# Designing a nanobody against ribosomal protein bL21

The target is large ribosomal subunit protein bL21 from Acidobacteriota: MSYAVISAGGKQHKVAVGDQIRVEKMEAGVGDKVTFDQVLALQTDGGLQVGRPVLKGARVVGRVVAQDKAKKVLIFKKKRRKQYRRTRGHRQPFTAVVVEEIHAG

The starting nanobody is: DVQLVESGGGLVQPGGSLRLSCAASESIASLPEVAWYRQGPGEQRELVAVIFTGGIIMYADSVKGRFTISRDNAKNMVYLLMSNLRPEDTAVYYCNRDEESPWGQGTQVTVSS

Predicted complex (target, then binder):
Amino acid sequence: MSYAVISAGGKQHKVAVGDQIRVEKMEAGVGDKVTFDQVLALQTDGGLQVGRPVLKGARVVGRVVAQDKAKKVLIFKKKRRKQYRRTRGHRQPFTAVVVEEIHAG
Amino acid sequence: DVQLVESGGGLVQPGGSLRLSCAASESIASLPEVAWYRQGPGEQRELVAVIFTGGIIMYADSVKGRFTISRDNAKNMVYLLMSNLRPEDTAVYYCNRDEESPWGQGTQVTVSS
């Protein structure tokens, strides 16, 4: 089974075909194909490869399944000397993508 | 530049275990990945395991299930725990950021009955 590690929105994702991932909001409609070309690592039957920092020619193709907002970010509370801080944080918009294809370079 | 120094190699019997260490001269939290490679006698260097900043880990099929890579950012250490060792695991082991960064001296692992 083939796996890839991609960088999307500054975060790393380990993916296989059929996986659903949430990435930073992309400009795409539900049902659109999207391509991730920042492939950091690829594992296939032919072995493990790691890029420098990316594997040229490798790409992961996914399909957008939802455009939604992430839940509110948790606020660290255990070290606070202040008694009150609003817990309302920025919502992190996201795009949900199902991985359809993994292409080696 | 970040220096990565390997240690922990030695002679071990088949089926045995050994933990390799990779000490960094600077914070490993800033490195996108750290990987272990190995080179057996007369062979090309091969990638064994990689750990990324976000904690994602990948292994070569030949060591999957037997080797465990880990990192300790507080100690600036990356480890490779090798279990159920086989003679074919005999090699000089290196840790590095990528294949184009300078290589260290490595640490010899010999698996022999």

The site lies mostly on the target's β-strands, where Val5, Leu40, Ala41, Leu48 and Val50 offer a hydrophobic surface alongside polar Gln12, Lys14 and Gln43. A target loop adds Gly51, Arg52 and Pro53. The starting nanobody meets this site mainly through CDR2, the second of its three binding loops, with help from CDR1, CDR3 and the framework.

Residues are numbered sequentially along each chain, not by an antibody scheme, and every substitution is in the nanobody. All structures and binding effects here are computed estimates that only experiments could confirm.

1. The first variant has phenylalanine in place of Pro32, a CDR1 residue that only grazes target Gln12. The substitution is predicted to impair binding, so the starting design stands. The variant cannot be placed on the target with confidence, which leaves no contacts to explain the loss.

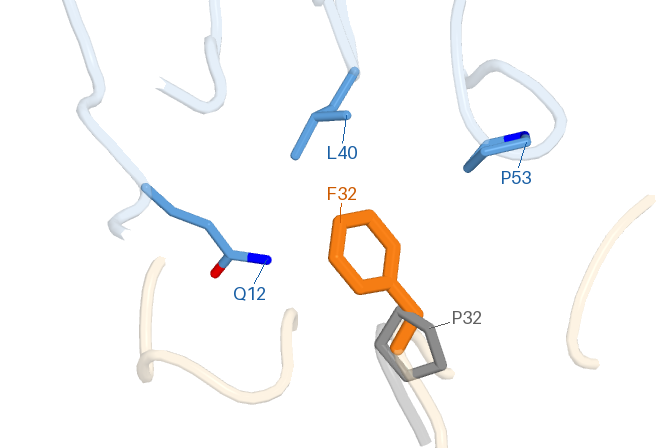
Phenylalanine in place of Pro32 near target Gln12, Leu40 and Pro53, with the old side chain gray, the new one orange and target residues blue. These views use one predicted model apiece and draw its polar contacts as dashes; only those that persist from model to model count as bonds in the text.

2. Next is methionine in place of Phe52, whose ring in CDR2 rests against target Val5, Gln12, Leu40 and Ala41. The result is a predicted loss, and phenylalanine stays. Methionine still reaches the hydrophobic residues but gives up Gln12. A flexible chain probably covers this patch less fully than a broad, rigid ring.

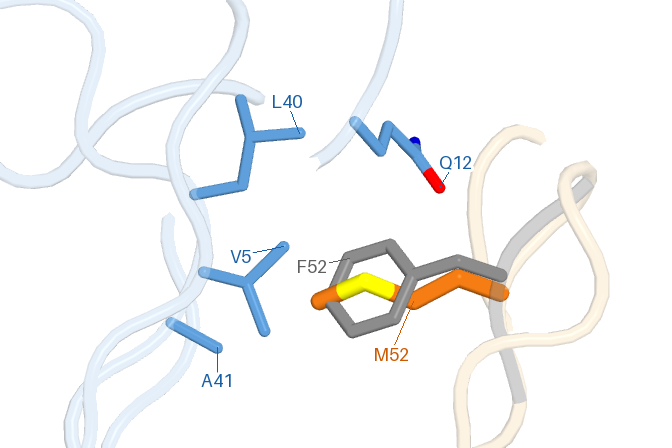
Methionine in place of Phe52, with target Val5, Gln12, Leu40 and Ala41.

3. Tyrosine in place of Phe52 adds a hydroxyl to the ring lying on that same patch. This is predicted to be severely damaging and is set aside. No reliable bound arrangement emerges. The hydroxyl may lack room, or it may be buried among nonpolar atoms without a hydrogen-bond partner.

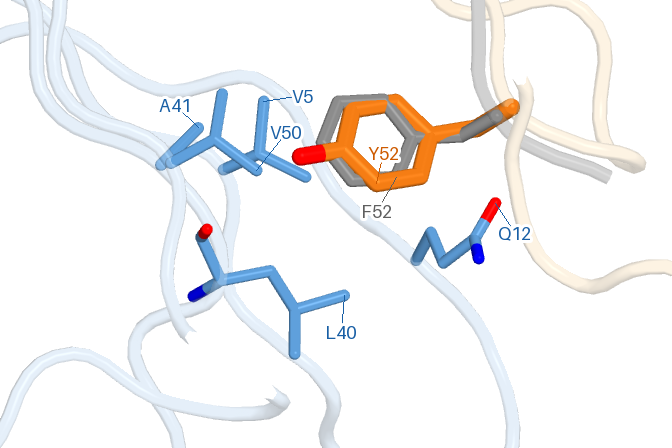
Tyrosine in place of Phe52, with target Val5, Gln12, Leu40, Ala41 and Val50.

4. Isoleucine in place of Val50 enlarges a CDR2 side chain that touches the target's own Val50. The change is predicted to be neutral, and valine is retained. Isoleucine keeps that contact and also reaches target Leu48, a reminder that touching more of the target need not improve a design.

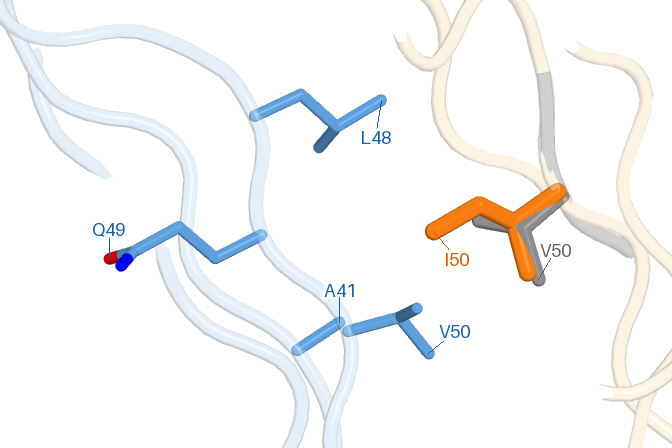
Isoleucine in place of nanobody Val50, with target Ala41, Leu48, Gln49 and Val50.

5. This variant combines isoleucine in place of Pro32, serine in place of Thr53 and aspartate in place of Glu100. Pro32 and Thr53 only brush target Gln12, while Glu100 in CDR3 lies against target Arg52. Together the substitutions are predicted to improve binding, and the variant becomes the best design so far. Ile32 settles on target Pro53, Ser53 hydrogen-bonds to target Gln12, and Asp100 stays against target Arg52. The new contacts may outweigh two that disappear, Phe52's with target Gln12 and Ile57's backbone hydrogen bond to target Lys14, but no single substitution can be credited.

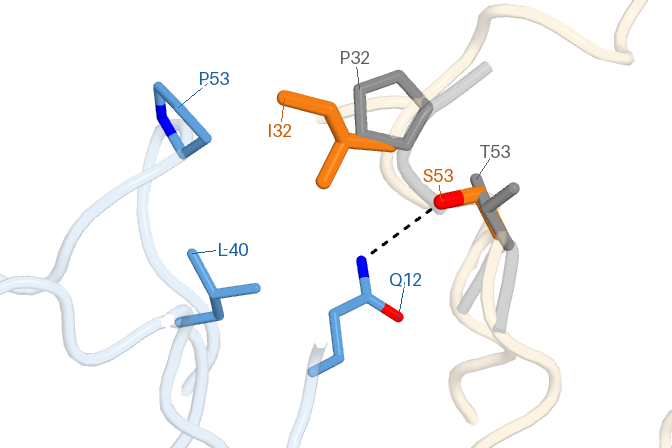
Isoleucine in place of Pro32 and serine in place of Thr53, with target Gln12, Leu40 and Pro53.

6. CDR2 now takes tyrosine in place of Phe52, arginine in place of Gly55 and isoleucine in place of Tyr59. Phe52 covers target Val5, Leu40 and Ala41, Gly55 skims target Gln12, and Tyr59 makes a backbone hydrogen bond to target Gln43. The predicted loss is large, and none of the three is kept. How the variant would sit is uncertain. Tyr52 is a plausible cause, given its effect alone, though the others may contribute.

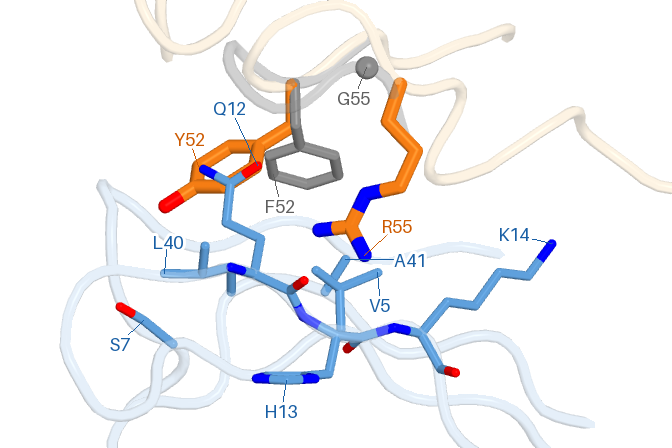
Tyrosine in place of Phe52 and arginine in place of Gly55, laid onto the earlier design's pose beside target Val5, Gln12, Leu40 and Ala41.

7. In CDR3 come asparagine in place of Asp98, lysine in place of Glu99 and tyrosine in place of Asp100. All three acidic residues contact target Arg52, Glu99 through a salt bridge. The combination is predicted to be tolerated, without benefit, and is not carried forward. The replacements hardly reach the arginine, while Ile32 loses target Pro53 and nanobody Val50 loses target Val50. These thinner contacts do not explain why the prediction holds steady.

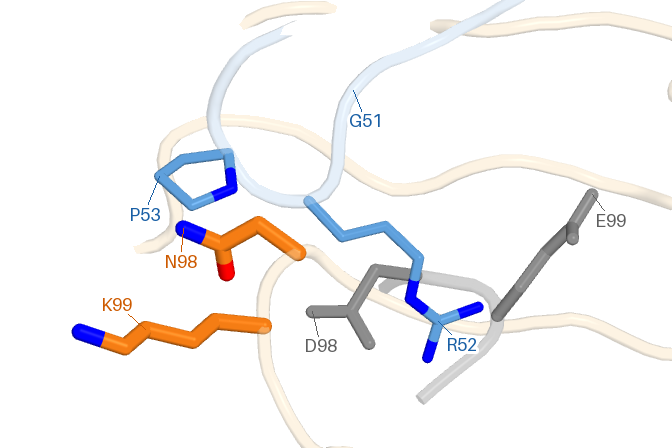
Asparagine in place of Asp98 and lysine in place of Glu99, with target Gly51, Arg52 and Pro53.

8. Alanine in place of Gly54 adds a methyl group where the CDR2 backbone hydrogen-bonds to target Gln12. It is predicted to be deleterious, so glycine remains. Alanine preserves the bond and also leans on Gln12, so the contacts offer no clear reason for the setback.

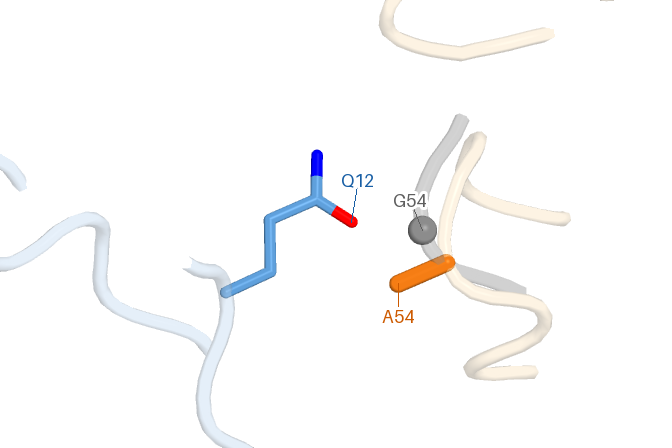
Alanine in place of Gly54, beside target Gln12.

9. Glutamine in place of Ser53 lengthens a side chain that hydrogen-bonds to target Gln12. Predicted binding is essentially unchanged, and serine stays. Glutamine loses the bond and makes only glancing contact, which suggests that this particular hydrogen bond is dispensable.

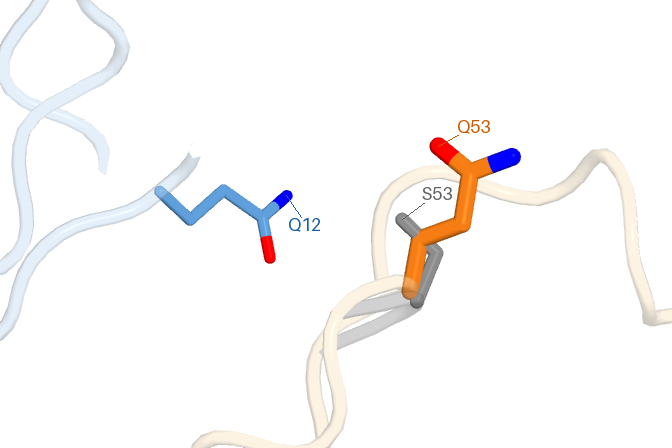
Glutamine in place of Ser53, beside target Gln12.

10. Here the nanobody has glutamate in place of Val50, histidine in place of Ser53 and tyrosine in place of Glu99. The old residues respectively touch target Val50, hydrogen-bond to target Gln12 and form a salt bridge with target Arg52. The set is predicted to impair binding sharply and is dropped. No dependable model of the complex results. Glu50 is the likeliest cause, since burying a charge against a hydrophobic surface is costly and the other two positions have tolerated changes, although different ones.

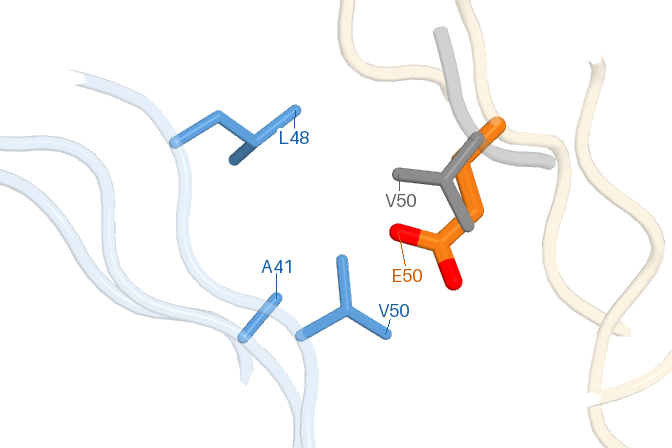
Glutamate in place of nanobody Val50, with target Ala41, Leu48 and Val50.

11. Leucine in place of Phe52 sets a branched side chain where the ring covers target Val5, Leu40 and Ala41. It is predicted to be highly deleterious, and phenylalanine is retained. Of those partners, leucine reaches only Val5. Elsewhere, Glu33 gains contact with target Val50, and Glu99 loses its salt bridge to target Arg52. Hydrophobicity alone seems insufficient at nanobody position 52, where the ring's size and flat shape probably matter too.

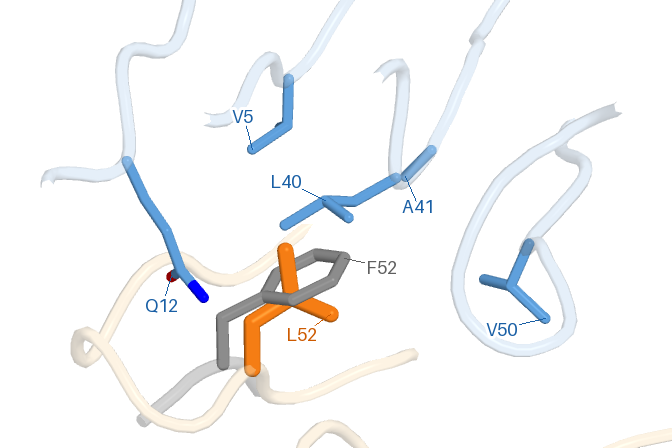
Leucine in place of Phe52, with target Val5, Gln12, Leu40, Ala41 and Val50.

12. This variant carries aspartate in place of Glu33, tyrosine in place of Ile56 and leucine in place of Asp100. Glu33 lightly touches target Leu40, Val50 and Gly51; Ile56 lies across target Val5, Gln12, His13 and Lys14; and Asp100 meets target Arg52. A large predicted loss rules the set out. Tyr56 misses target Val5, Leu100 has no stable partner, and Ile32 leaves target Pro53. These losses apparently outweigh several added contacts, including hydrogen bonds from Asp33 to target Gln12 and from the Ile57 backbone to target Lys14, but the individual effects cannot be separated.

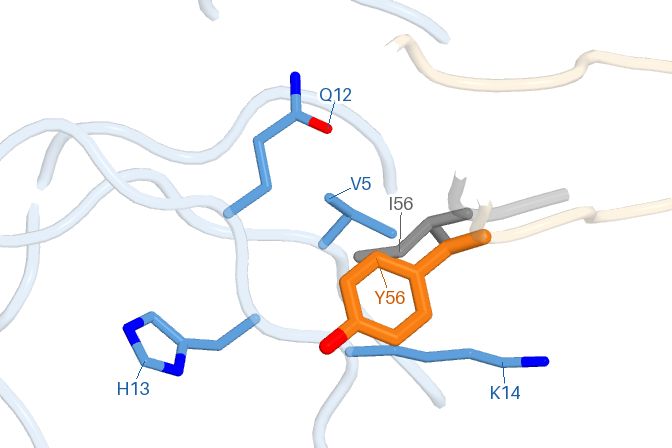
Tyrosine in place of Ile56, with target Val5, Gln12, His13 and Lys14.

13. Asparagine in place of Asp98, this time alone, removes a negative charge from a residue resting against target Arg52. The substitution is predicted to be beneficial and joins the best design so far. Asn98 rests against the same arginine, so the contacts do not account for the gain. It does suggest that a residue beside a positive charge need not be acidic, perhaps because the nanobody's Glu99 and Asp100 already supply enough negative charge.

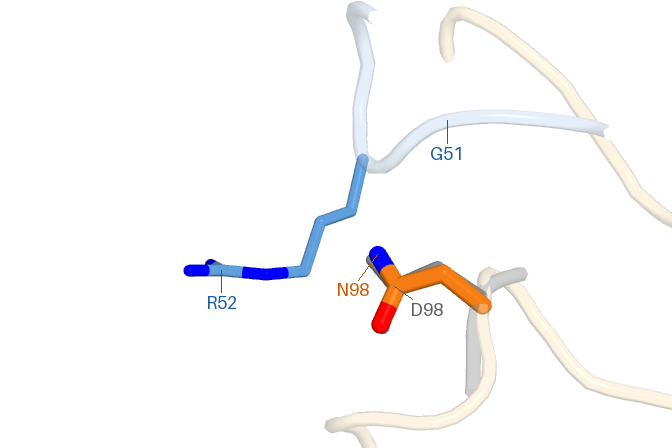
Asparagine in place of Asp98, with target Gly51 and Arg52.

14. Next come glutamate in place of Ile56, leucine in place of Met58 and aspartate in place of Asn98. Ile56 spans target Val5 and Gln12 through Lys14, Met58 touches target Val5, Gln43 and Leu48, and Asn98 meets target Arg52. The variant is predicted to be very damaging and is discarded. Glu56 loses target Gln12 and His13, and Asp98 scarcely reaches the arginine, although Leu58 adds target Lys14 and Ala41 and Ile57 regains its backbone bond. Undoing the previous gain probably contributes, as may placing a charge beside target Val5.

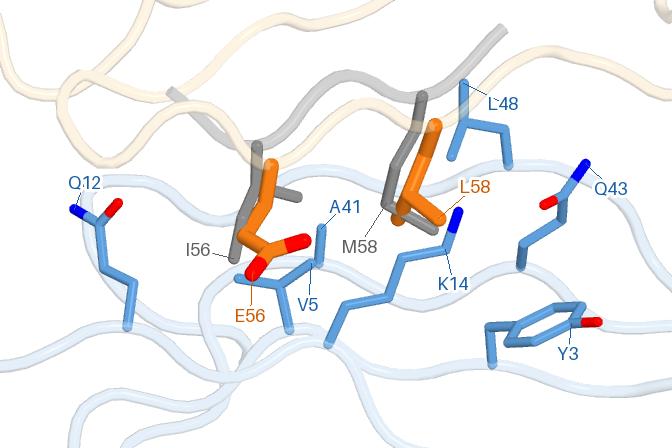
Leucine in place of Met58 and glutamate in place of Ile56, with target Val5, Gln12, Lys14, Ala41, Gln43 and Leu48.

15. Three CDR2 positions change together, with methionine in place of Val50, leucine in place of Phe52 and serine in place of Ile56. Between them, the old residues cover target Val5, Gln12 through Lys14, Leu40, Ala41 and Val50. The combination is predicted to impair binding greatly, leaving the best design so far unchanged. Its position on the target is unresolved. Leu52 could be enough to explain this, and the small, polar serine may strip away further hydrophobic contact.

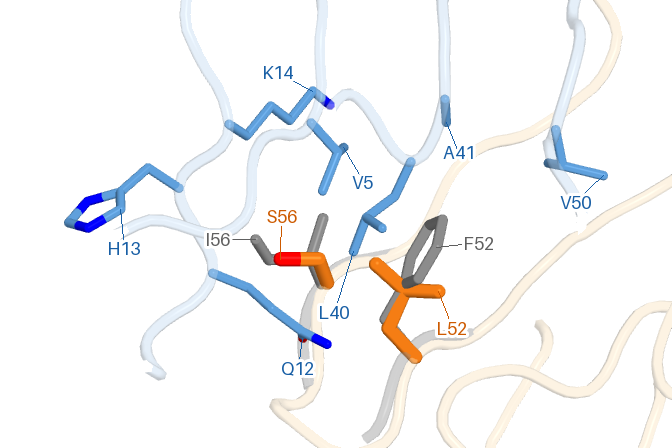
Leucine in place of Phe52 and serine in place of Ile56, laid onto the earlier design's pose beside target Val5, Gln12, His13, Lys14, Leu40 and Ala41.

16. Histidine in place of Tyr59 alters a residue whose backbone hydrogen-bonds to target Gln43. It is predicted to be neutral, and tyrosine stays. Histidine makes the same bond, as is reasonable for an interaction that uses the main chain and asks little of the side chain.

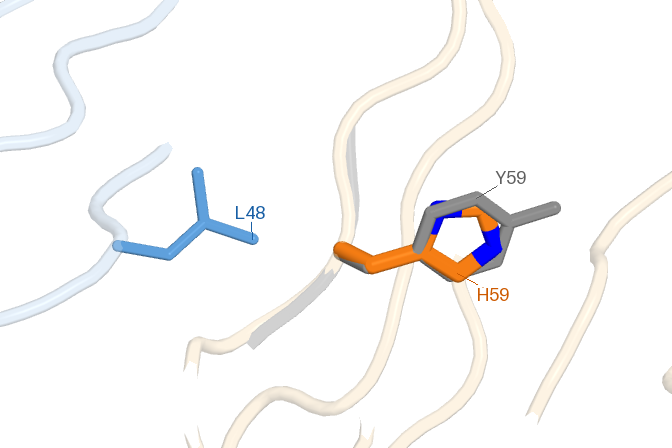
Histidine in place of Tyr59, with target Leu48.

17. Tyrosine in place of Glu33 changes a CDR1 residue in only faint contact with target Val50, Gly51 and Pro53. This is predicted to be advantageous, making the variant the best design so far. Tyr33 lies against target Val50 and hydrogen-bonds to the backbone of target Gly51, while Phe52 recovers its contact with target Gln12. Tyrosine probably suits this junction of strand and loop because it offers both a ring for the nonpolar side chain and a hydroxyl for the polar backbone.

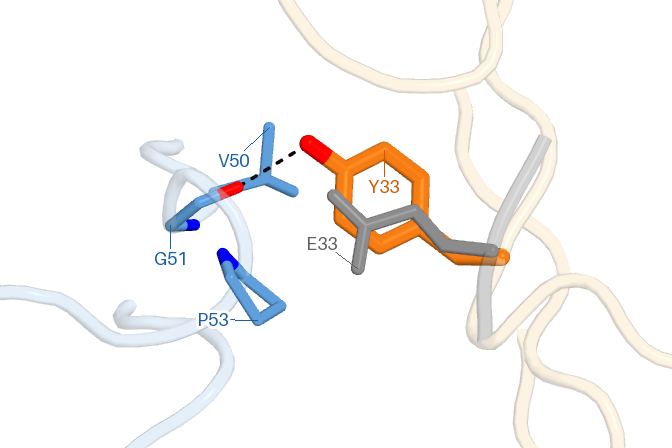
Tyrosine in place of Glu33, with target Val50, Gly51 and Pro53.

18. Alanine in place of Gly54 returns, now alongside Tyr33 and Asn98, at a position whose backbone still hydrogen-bonds to target Gln12. It is predicted to be tolerated but brings no gain, so glycine is kept. As in variant 8, alanine holds the bond and adds contact with Gln12. The differing outcomes suggest that its effect depends on the rest of the design, in a way these contacts do not reveal.

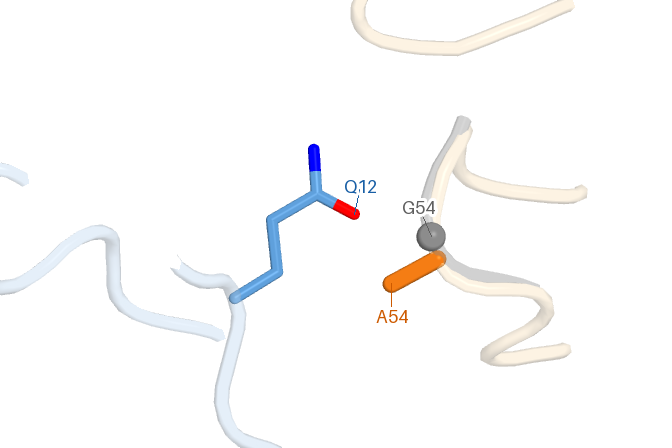
Alanine in place of Gly54, with target Gln12.

The best design overall is variant 17: DVQLVESGGGLVQPGGSLRLSCAASESIASLIYVAWYRQGPGEQRELVAVIFSGGIIMYADSVKGRFTISRDNAKNMVYLLMSNLRPEDTAVYYCNRNEDSPWGQGTQVTVSS

It differs from the start by Ile32, Tyr33, Ser53, Asn98 and Asp100. Together they give a large predicted gain, and the interface is modelled with confidence.

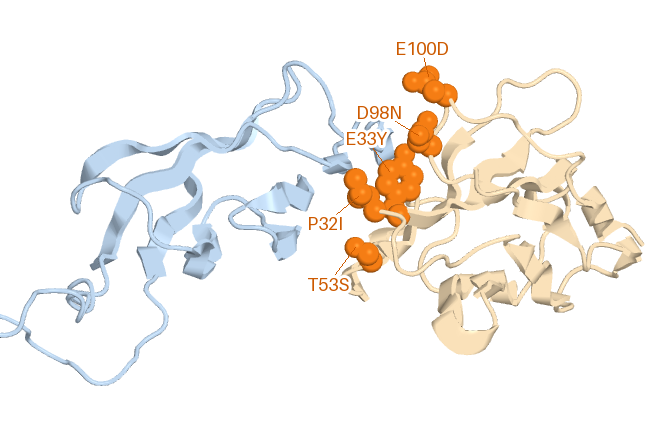
The whole final complex, with the target pale blue, the nanobody pale orange and side chains that differ from the start shown as orange spheres.

For this target, the predictions favor a hydrophobic center in which the nanobody's Leu47, Val50, Phe52, Ile56 and Met58 cover the strands. The clearest preference is for phenylalanine at position 52, over target Val5, Leu40 and Ala41. Position 50 accepts valine or isoleucine. Ile56 and Met58 look worth keeping, though they are only ever changed in combination, and Leu47 is untested.

Around that center, the predictions favor tyrosine at nanobody position 33, against target Val50 and Gly51, and neutral asparagine at 98, beside target Arg52. Glu99 and Asp100 both form salt bridges with that arginine in the final model, although variant 7 suggests these acids are not essential. Ile32, on target Pro53, and Ser53, at target Gln12, are supported only as a group with Asp100. Positions 54 and 59 bond through the backbone, with glycine the safer choice at 54 and either tyrosine or histidine serving at 59.

The predictions argue against methionine and especially leucine or tyrosine at nanobody position 52, and against phenylalanine at 32. Less directly, they also discourage charged or small polar side chains at 50 and 56, where the target offers hydrophobic partners.